The target is a WLM domain-containing protein from a viral metagenome, and the binder is a 118-residue nanobody (VHH). The site combines a helical surface, a short strand and the loops around them.

Target sequence: MWPVALLGAGVALAYASTRGVANITEVKSRTDGKVCKVQNLPDKQQACERLAEVRQNLDKLMQKYRDDTASAADPRVKVLLDRYNPDNMCENDINADSTSYSENKGDKIVVCLRDKAPPYKLVDTNTIMFVVLHEMAHLMTTTIGHTPEFWTNFKRILQDAVSVGVYTPVNYDRSPTSYCGMTILSTPI

Starting nanobody: QWQLVESGGGLVQAGGSLRLSCTASGFTVSDYVMGWYRQTAGNEREWVAFIYPSGRTNYADSVKGRFTISRDNAKNTVYLQMNSLKPEDTAVYYCATYDEYELRIISWGQGTPVTVSS

Predicted starting complex, target first:
Amino acid sequence: MWPVALLGAGVALAYASTRGVANITEVKSRTDGKVCKVQNLPDKQQACERLAEVRQNLDKLMQKYRDDTASAADPRVKVLLDRYNPDNMCENDINADSTSYSENKGDKIVVCLRDKAPPYKLVDTNTIMFVVLHEMAHLMTTTIGHTPEFWTNFKRILQDAVSVGVYTPVNYDRSPTSYCGMTILSTPI
Amino acid sequence: QWQLVESGGGLVQAGGSLRLSCTASGFTVSDYVMGWYRQTAGNEREWVAFIYPSGRTNYADSVKGRFTISRDNAKNTVYLQMNSLKPEDTAVYYCATYDEYELRIISWGQGTPVTVSS
């Protein structure tokens, strides 16, 4: 029997470790001293440091929101602050069909850190930040599908990330960028 | 039901030309970024060209100046005009619908093979 798809609970991460995420291993970051769940490849330490860099950048952004009274009172930001847990970020399985996504409304963030084909080159931090902030904009958004609310929230979170120095704008509609077997083609900023 | 149907592939000599067509049903092509991807055996699909709702276009460096993407809204069809073809253009070509808000391809065609002989 296939294990039940209880991916909405904390059990989902441990379950994935035992069933189909055979190449995920734990590495300790030299940057922040925290554990990284990354693919078990020769460059796993470097992947861990990349993930740690992303976590540090998101921590700065979340602290900006906590320090700003208006933002901290905003229900949409509250969802981010309540759900954001850097210990729940992990690298995707190399064979996964998805790129980056969140599970269970932000309980787990799965990140693609490298190309899908040999030599599985690590993606630069700025590109990863764009994609992770895109997933966080979904958490802030109450409507389903392609709505102005989502684009407004995505624009907001990217601008805030620029203001704290953790994201550098890229004009993707003039400079399309490959990411994990797909192409980033547009940006709200 | 959303569908993309490609046609126009085939065998052509180097230096020749082909025009690929991709007809959509179930949605309006001018509402989305529409694109062409190609794939050789054992490799991931790579983007070739795309056209935005505005009509603006982008091309991969390997095809700039040789390939032209266009759109006929009345026929709900996207085209890829491929000129000055080279053996390295040999691939299966896929039409795709890209969702700017989800940052992903949400629909693929079945693929149309193109072979460029030397």

On the target, the helices present F130, H134, H138, F150 and W151, and the strand spans M182 to I184. Loops supply H146, D173, P176, L185 and S186. Numbering is sequential along each chain and follows no antibody scheme. All structures here are predicted, and every binding outcome is computed from them rather than measured. Each variant is built on and compared with the current lead, initially the starting nanobody.

## Variant 1: L103Q

L103Q, in CDR3, is predicted to diminish binding. The original leucine rests against F130 and H134 on a target helix, whereas the glutamine variant cannot be placed reliably. A polar amide is probably a poor partner for these rings.

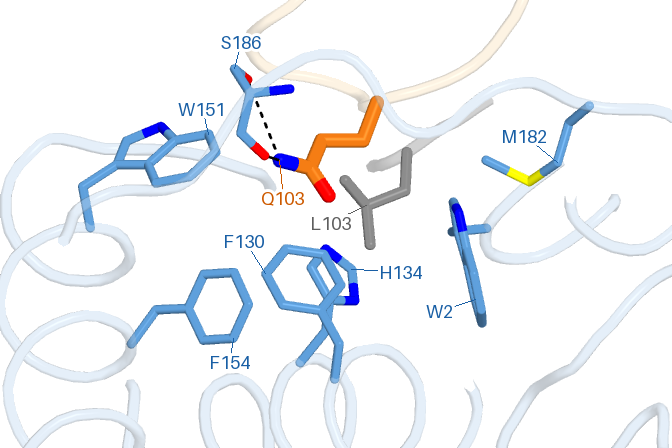
L103Q near target F130, H134 and M182, with the old side chain in gray, the new one in orange and target residues in blue. Dashes in these pictures mark polar contacts in a single prediction; the discussion ignores those that don't recur across predictions.

## Variant 2: N58F

Predicted affinity is lower with the CDR2 change N58F. Asparagine hydrogen-bonds to the backbone of target D173 and lies against target P176. The modelled binding mode with phenylalanine is too uncertain to interpret, although its ring may be too bulky beside this loop.

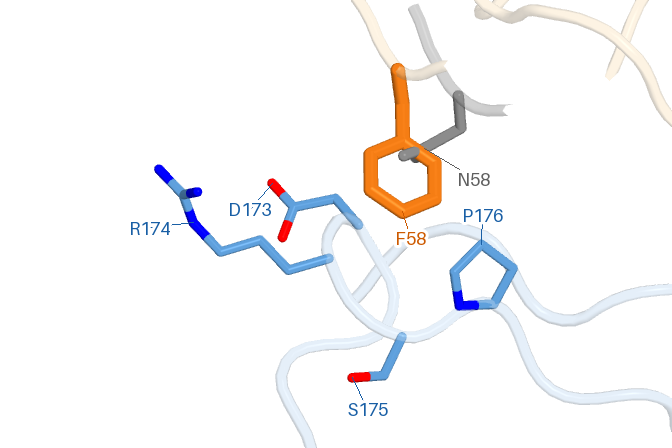
N58F beside the target loop from D173 to P176.

## Variant 3: L103N

L103N is predicted to be severely damaging. Leucine's packing against target F130 and H134 again gives way to a complex with no dependable geometry. Asparagine is both polar and shorter than glutamine, which may leave it even less able to cover this surface.

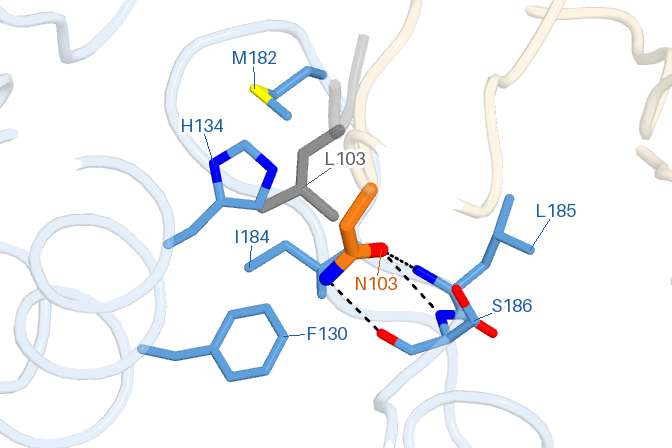
L103N with target F130, H134, M182 and I184.

## Variant 4: L103M

L103M is predicted to boost binding, and this variant becomes the current lead. Methionine retains the contacts with target F130 and H134 and also reaches V131 and M182. Nearby, binder E100 gains packing against target W151, and the backbone of binder Y101 gains a hydrogen bond to target H138. A longer, flexible, nonpolar side chain appears to fill the space between helix and strand more fully.

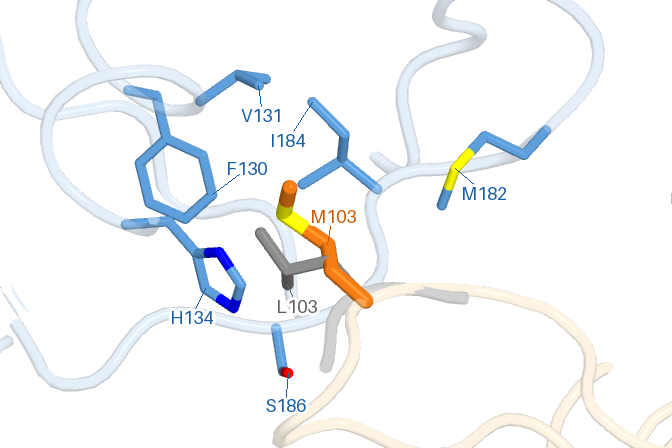
L103M among target F130, V131, H134, M182 and I184.

## Variant 5: F50N

The CDR2 change F50N scores below the current lead. Phenylalanine lies against target L185, which the smaller asparagine only grazes. Binder Y98 gains a hydrogen bond to the target L185 backbone, but those from binder Y37 to target T183 and from binder Y101 to target H138 disappear. Reduced hydrophobic cover of the target leucine is a likely cause.

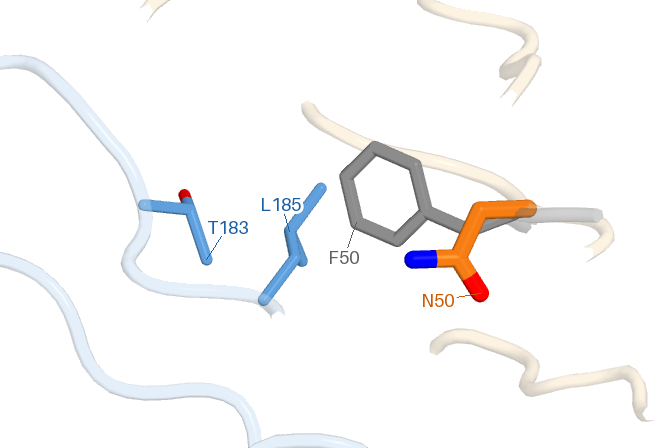
F50N next to target T183 and L185.

## Variant 6: Y98M

Y98M, in CDR3, is predicted to be tolerated, scoring about level with the current lead, and is not carried forward. Both side chains contact target L185, but the nanobody shifts its position. Among other adjustments, binder F50 gains contact with target P176 and T183, while binder Y32, Y52 and E100 lose packing against target H146, D173 and W151, respectively. These gains and losses may roughly cancel.

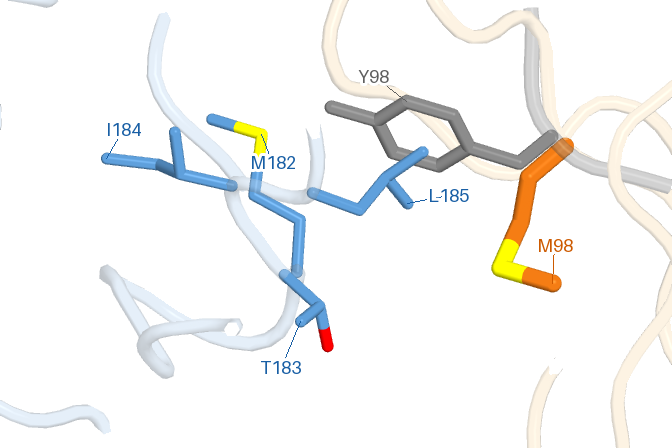
Y98M alongside target residues M182 to L185.

## Variant 7: N58V

N58V is predicted to stabilize the complex and is kept, making the current lead N58V + L103M. Valine gives up the hydrogen bond to the target D173 backbone but stays against target P176. Binder F50 now touches target T183 and binder Y98 bonds to the target L185 backbone, although binder Y32 loses contact with target H146. Taken with N58F, this suggests that the proline is best matched by a nonpolar side chain that is also compact.

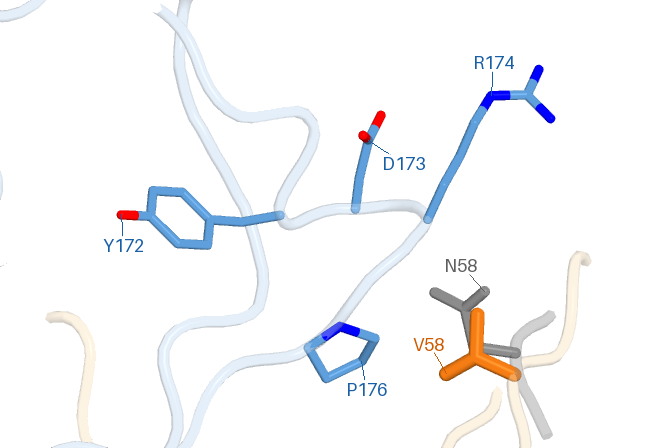
N58V near target Y172, D173, R174 and P176.

## Variant 8: F50Y

With F50Y, predicted affinity is lower. Tyrosine preserves the packing against target T183 and L185 and adds a hydrogen bond to T183. However, that threonine loses its bond to binder Y37 and its contact with binder W47, and binder M103 no longer touches target I184. The added hydroxyl seems to displace existing framework interactions, so a new hydrogen bond need not be a net gain.

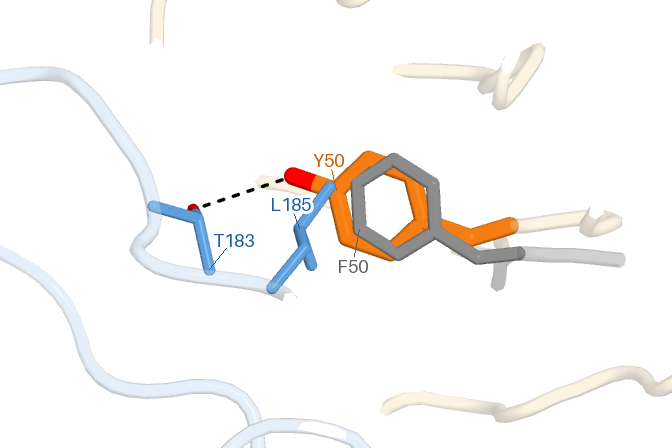
F50Y with target T183 and L185.

## Variant 9: Y98I

Y98I is predicted to destabilize the complex. In the current lead, tyrosine hydrogen-bonds to the target backbone at T183 and L185, while isoleucine keeps only the packing against L185. Binder V33 and F50 gain contacts, and binder E44 and Y101 lose some. The missing hydrogen bonds probably matter, which would fit the tolerance of Y98M in an earlier lead where tyrosine does not make them.

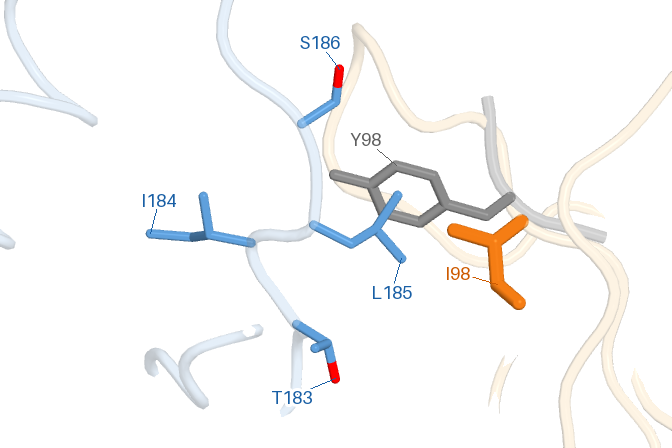
Y98I alongside target residues T183 to S186.

## Variant 10: Y101F

Predicted affinity is essentially unchanged by Y101F, in CDR3, so the current lead keeps tyrosine. Phenylalanine meets the same target residues, H146, T147, F150 and W151, and also touches G145. Its backbone bonds to target H138 as well as H134. The tyrosine hydroxyl appears to contribute little here.

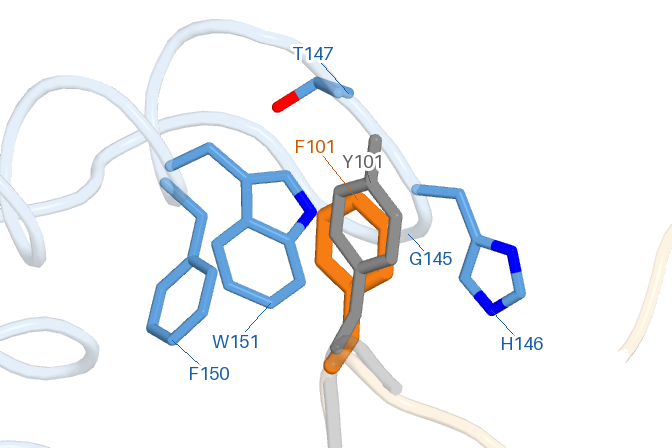
Y101F among target G145, H146, T147, F150 and W151.

## Variant 11: M103L

M103L, which restores the starting residue, scores below the current lead. Methionine spans target F130, V131, H134, M182 and I184, whereas leucine reaches only F130 and H134. Binder F50 also loses contact with target T183. The result supports the inference that methionine's reach is useful, now with valine at binder position 58.

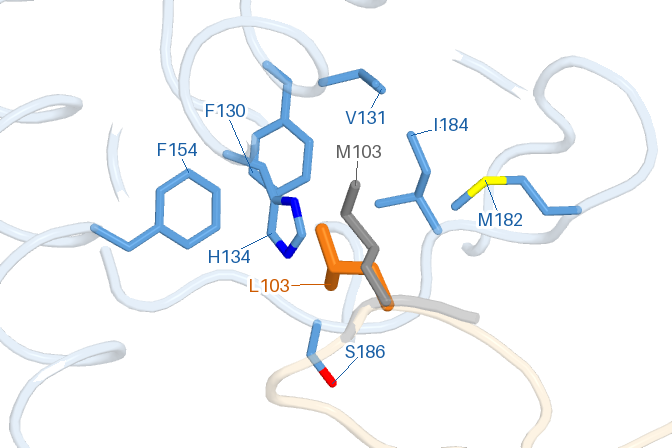
M103L with target F130, V131, H134, M182 and I184.

## Variant 12: Y101E

Y101E is predicted to be advantageous, and the current lead becomes N58V + Y101E + L103M. Glutamate maintains packing against target H146, F150 and W151 but not T147, and its backbone bonds to target H138 in addition to H134. The contacts do not fully explain the gain, since Y101F adds the same bond without benefit. A carboxylate may suit the histidine-rich surroundings, but that remains conjecture.

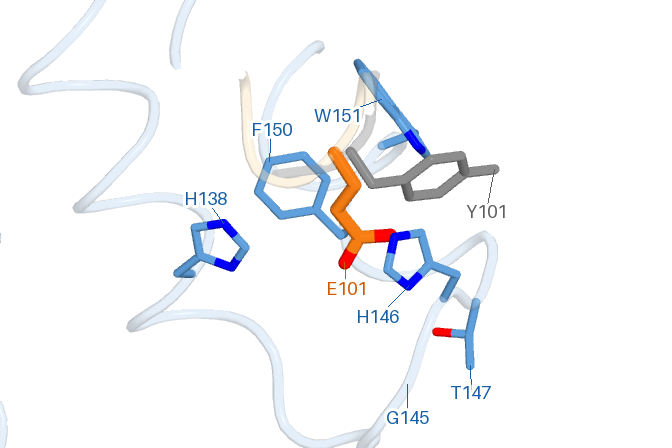
Y101E near target H138, H146, F150 and W151.

## Variant 13: R56D

The CDR2 change R56D is predicted to diminish binding sharply. Although close to the positively charged target R174, arginine engages target D173 through a salt bridge, packing and a hydrogen bond to its backbone. Aspartate makes no lasting contact with the target. Binder D99 also loses its hold on target H146, as does binder F50 on target T183. A short, negative side chain probably cannot bridge the gap and may be repelled by target D173.

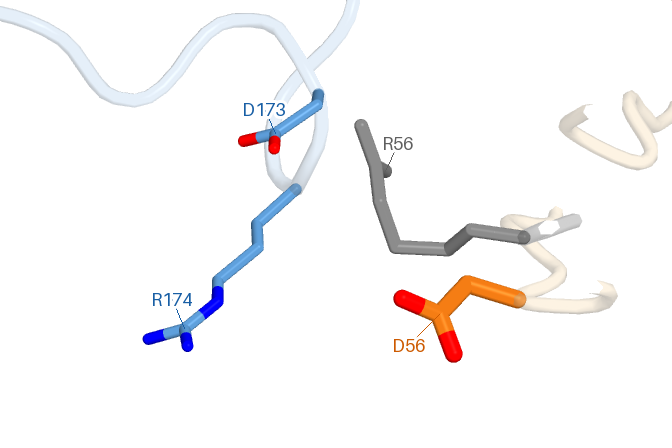
R56D beside target D173 and R174.

## Variant 14: Y98W

Y98W scores far below the current lead. Tryptophan keeps the hydrogen bond to the target T183 backbone but loses the one to L185, and its packing moves from target T183 and L185 to I184, L185 and S186. Contacts of binder F50 with target T183 and of binder E101 with target W151 also vanish. The larger ring system likely disturbs its neighbors while only partly reproducing tyrosine's bonding.

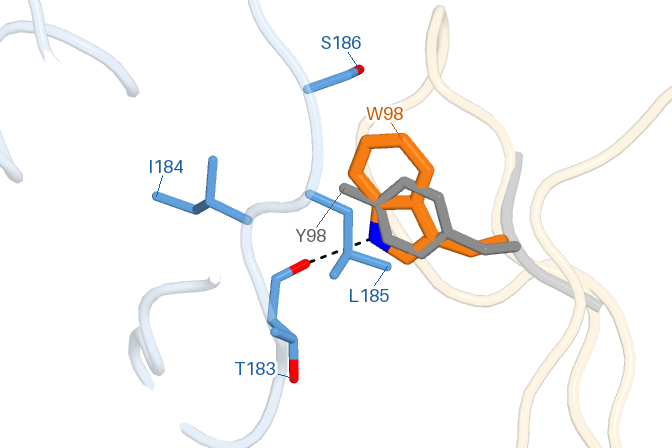
Y98W with target T183, I184, L185 and S186.

## Variant 15: E101L

E101L is predicted to be damaging. Leucine touches target G145, H146 and F150, but loses the contact with W151 and the backbone hydrogen bond to H138. Binder D99 stops packing against target H146, while binder Y52 gains packing against target L185. Tyrosine, phenylalanine and glutamate all reach target W151, so nonpolar character without that reach seems insufficient.

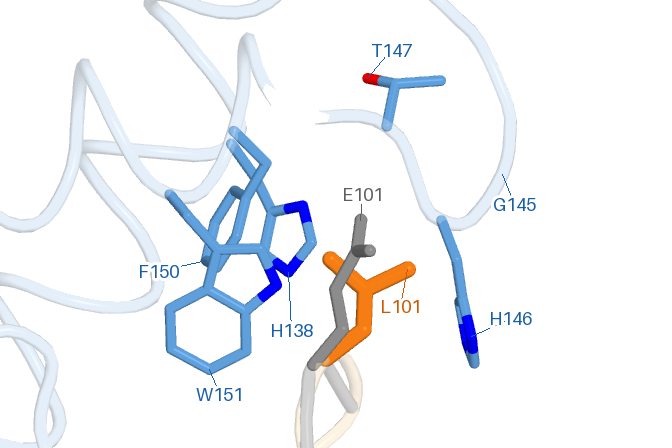
E101L among target H138, G145, H146, F150 and W151.

## Variant 16: F50M

F50M is predicted to destabilize the complex. Methionine holds on to target L185 but not T183, and new packing of binder V33 and Y52 against target L185 does not make up the difference. Together with F50N and F50Y, this points to a preference for a flat aromatic ring with no polar group.

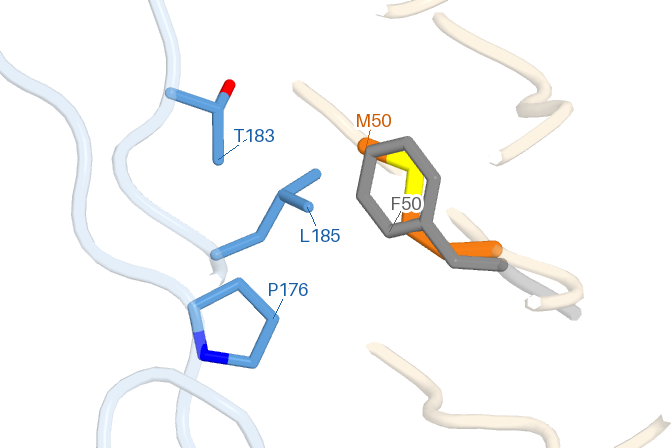
F50M near target P176, T183 and L185.

## Variant 17: R104Y

Predicted affinity is lower for the CDR3 change R104Y. Arginine has no persistent target partner, while tyrosine rests on P3 and A5 near the target's N-terminus. Binder V33 and Y52 also gain packing against target L185, and binder E102 bonds to target H138. These added contacts leave the decline unexplained, and the change is not kept.

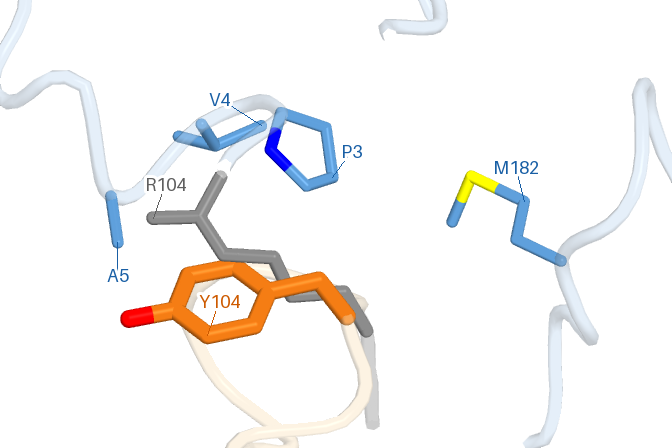
R104Y with target P3, V4, A5 and M182.

## The top-ranked design

The best design of the series is variant 12, N58V + Y101E + L103M. Its predicted affinity is far higher than that of the starting nanobody, and its interface is modelled with confidence.

Final sequence: QWQLVESGGGLVQAGGSLRLSCTASGFTVSDYVMGWYRQTAGNEREWVAFIYPSGRTVYADSVKGRFTISRDNAKNTVYLQMNSLKPEDTAVYYCATYDEEEMRIISWGQGTPVTVSS

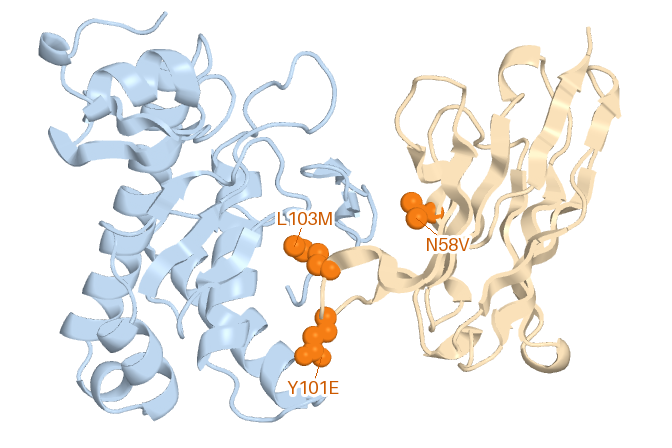
The whole final complex, with the target in pale blue, the nanobody in pale orange and the side chains of N58V + Y101E + L103M as orange spheres.

## What this target wants from a binder

On the helical side of the site, CDR3 carries the interface. The predictions favor a long, flexible, nonpolar methionine at binder position 103, reaching from target F130, V131 and H134 toward the strand. At binder position 101 they favor glutamate against target H146, F150 and W151, ahead of the aromatic residues and leucine.

Around target T183 and L185, the models prefer phenylalanine at binder position 50 and a tyrosine at 98 that can bond to the target backbone, supported by the binder's framework residues Y37 and W47. At the neighboring loop, they favor a long, positive arginine at binder position 56 facing target D173, and a compact valine at 58 against target P176.

The largest predicted penalties come from reversing the charge at binder position 56, enlarging the ring at 98 and placing a short amide at 103. The predictions also disfavor a bulky ring at 58, isoleucine at 98, tyrosine at 104 and every replacement tried at 50. Overall, they favor side chains that fit closely and preserve the surrounding interactions over those that simply add contacts.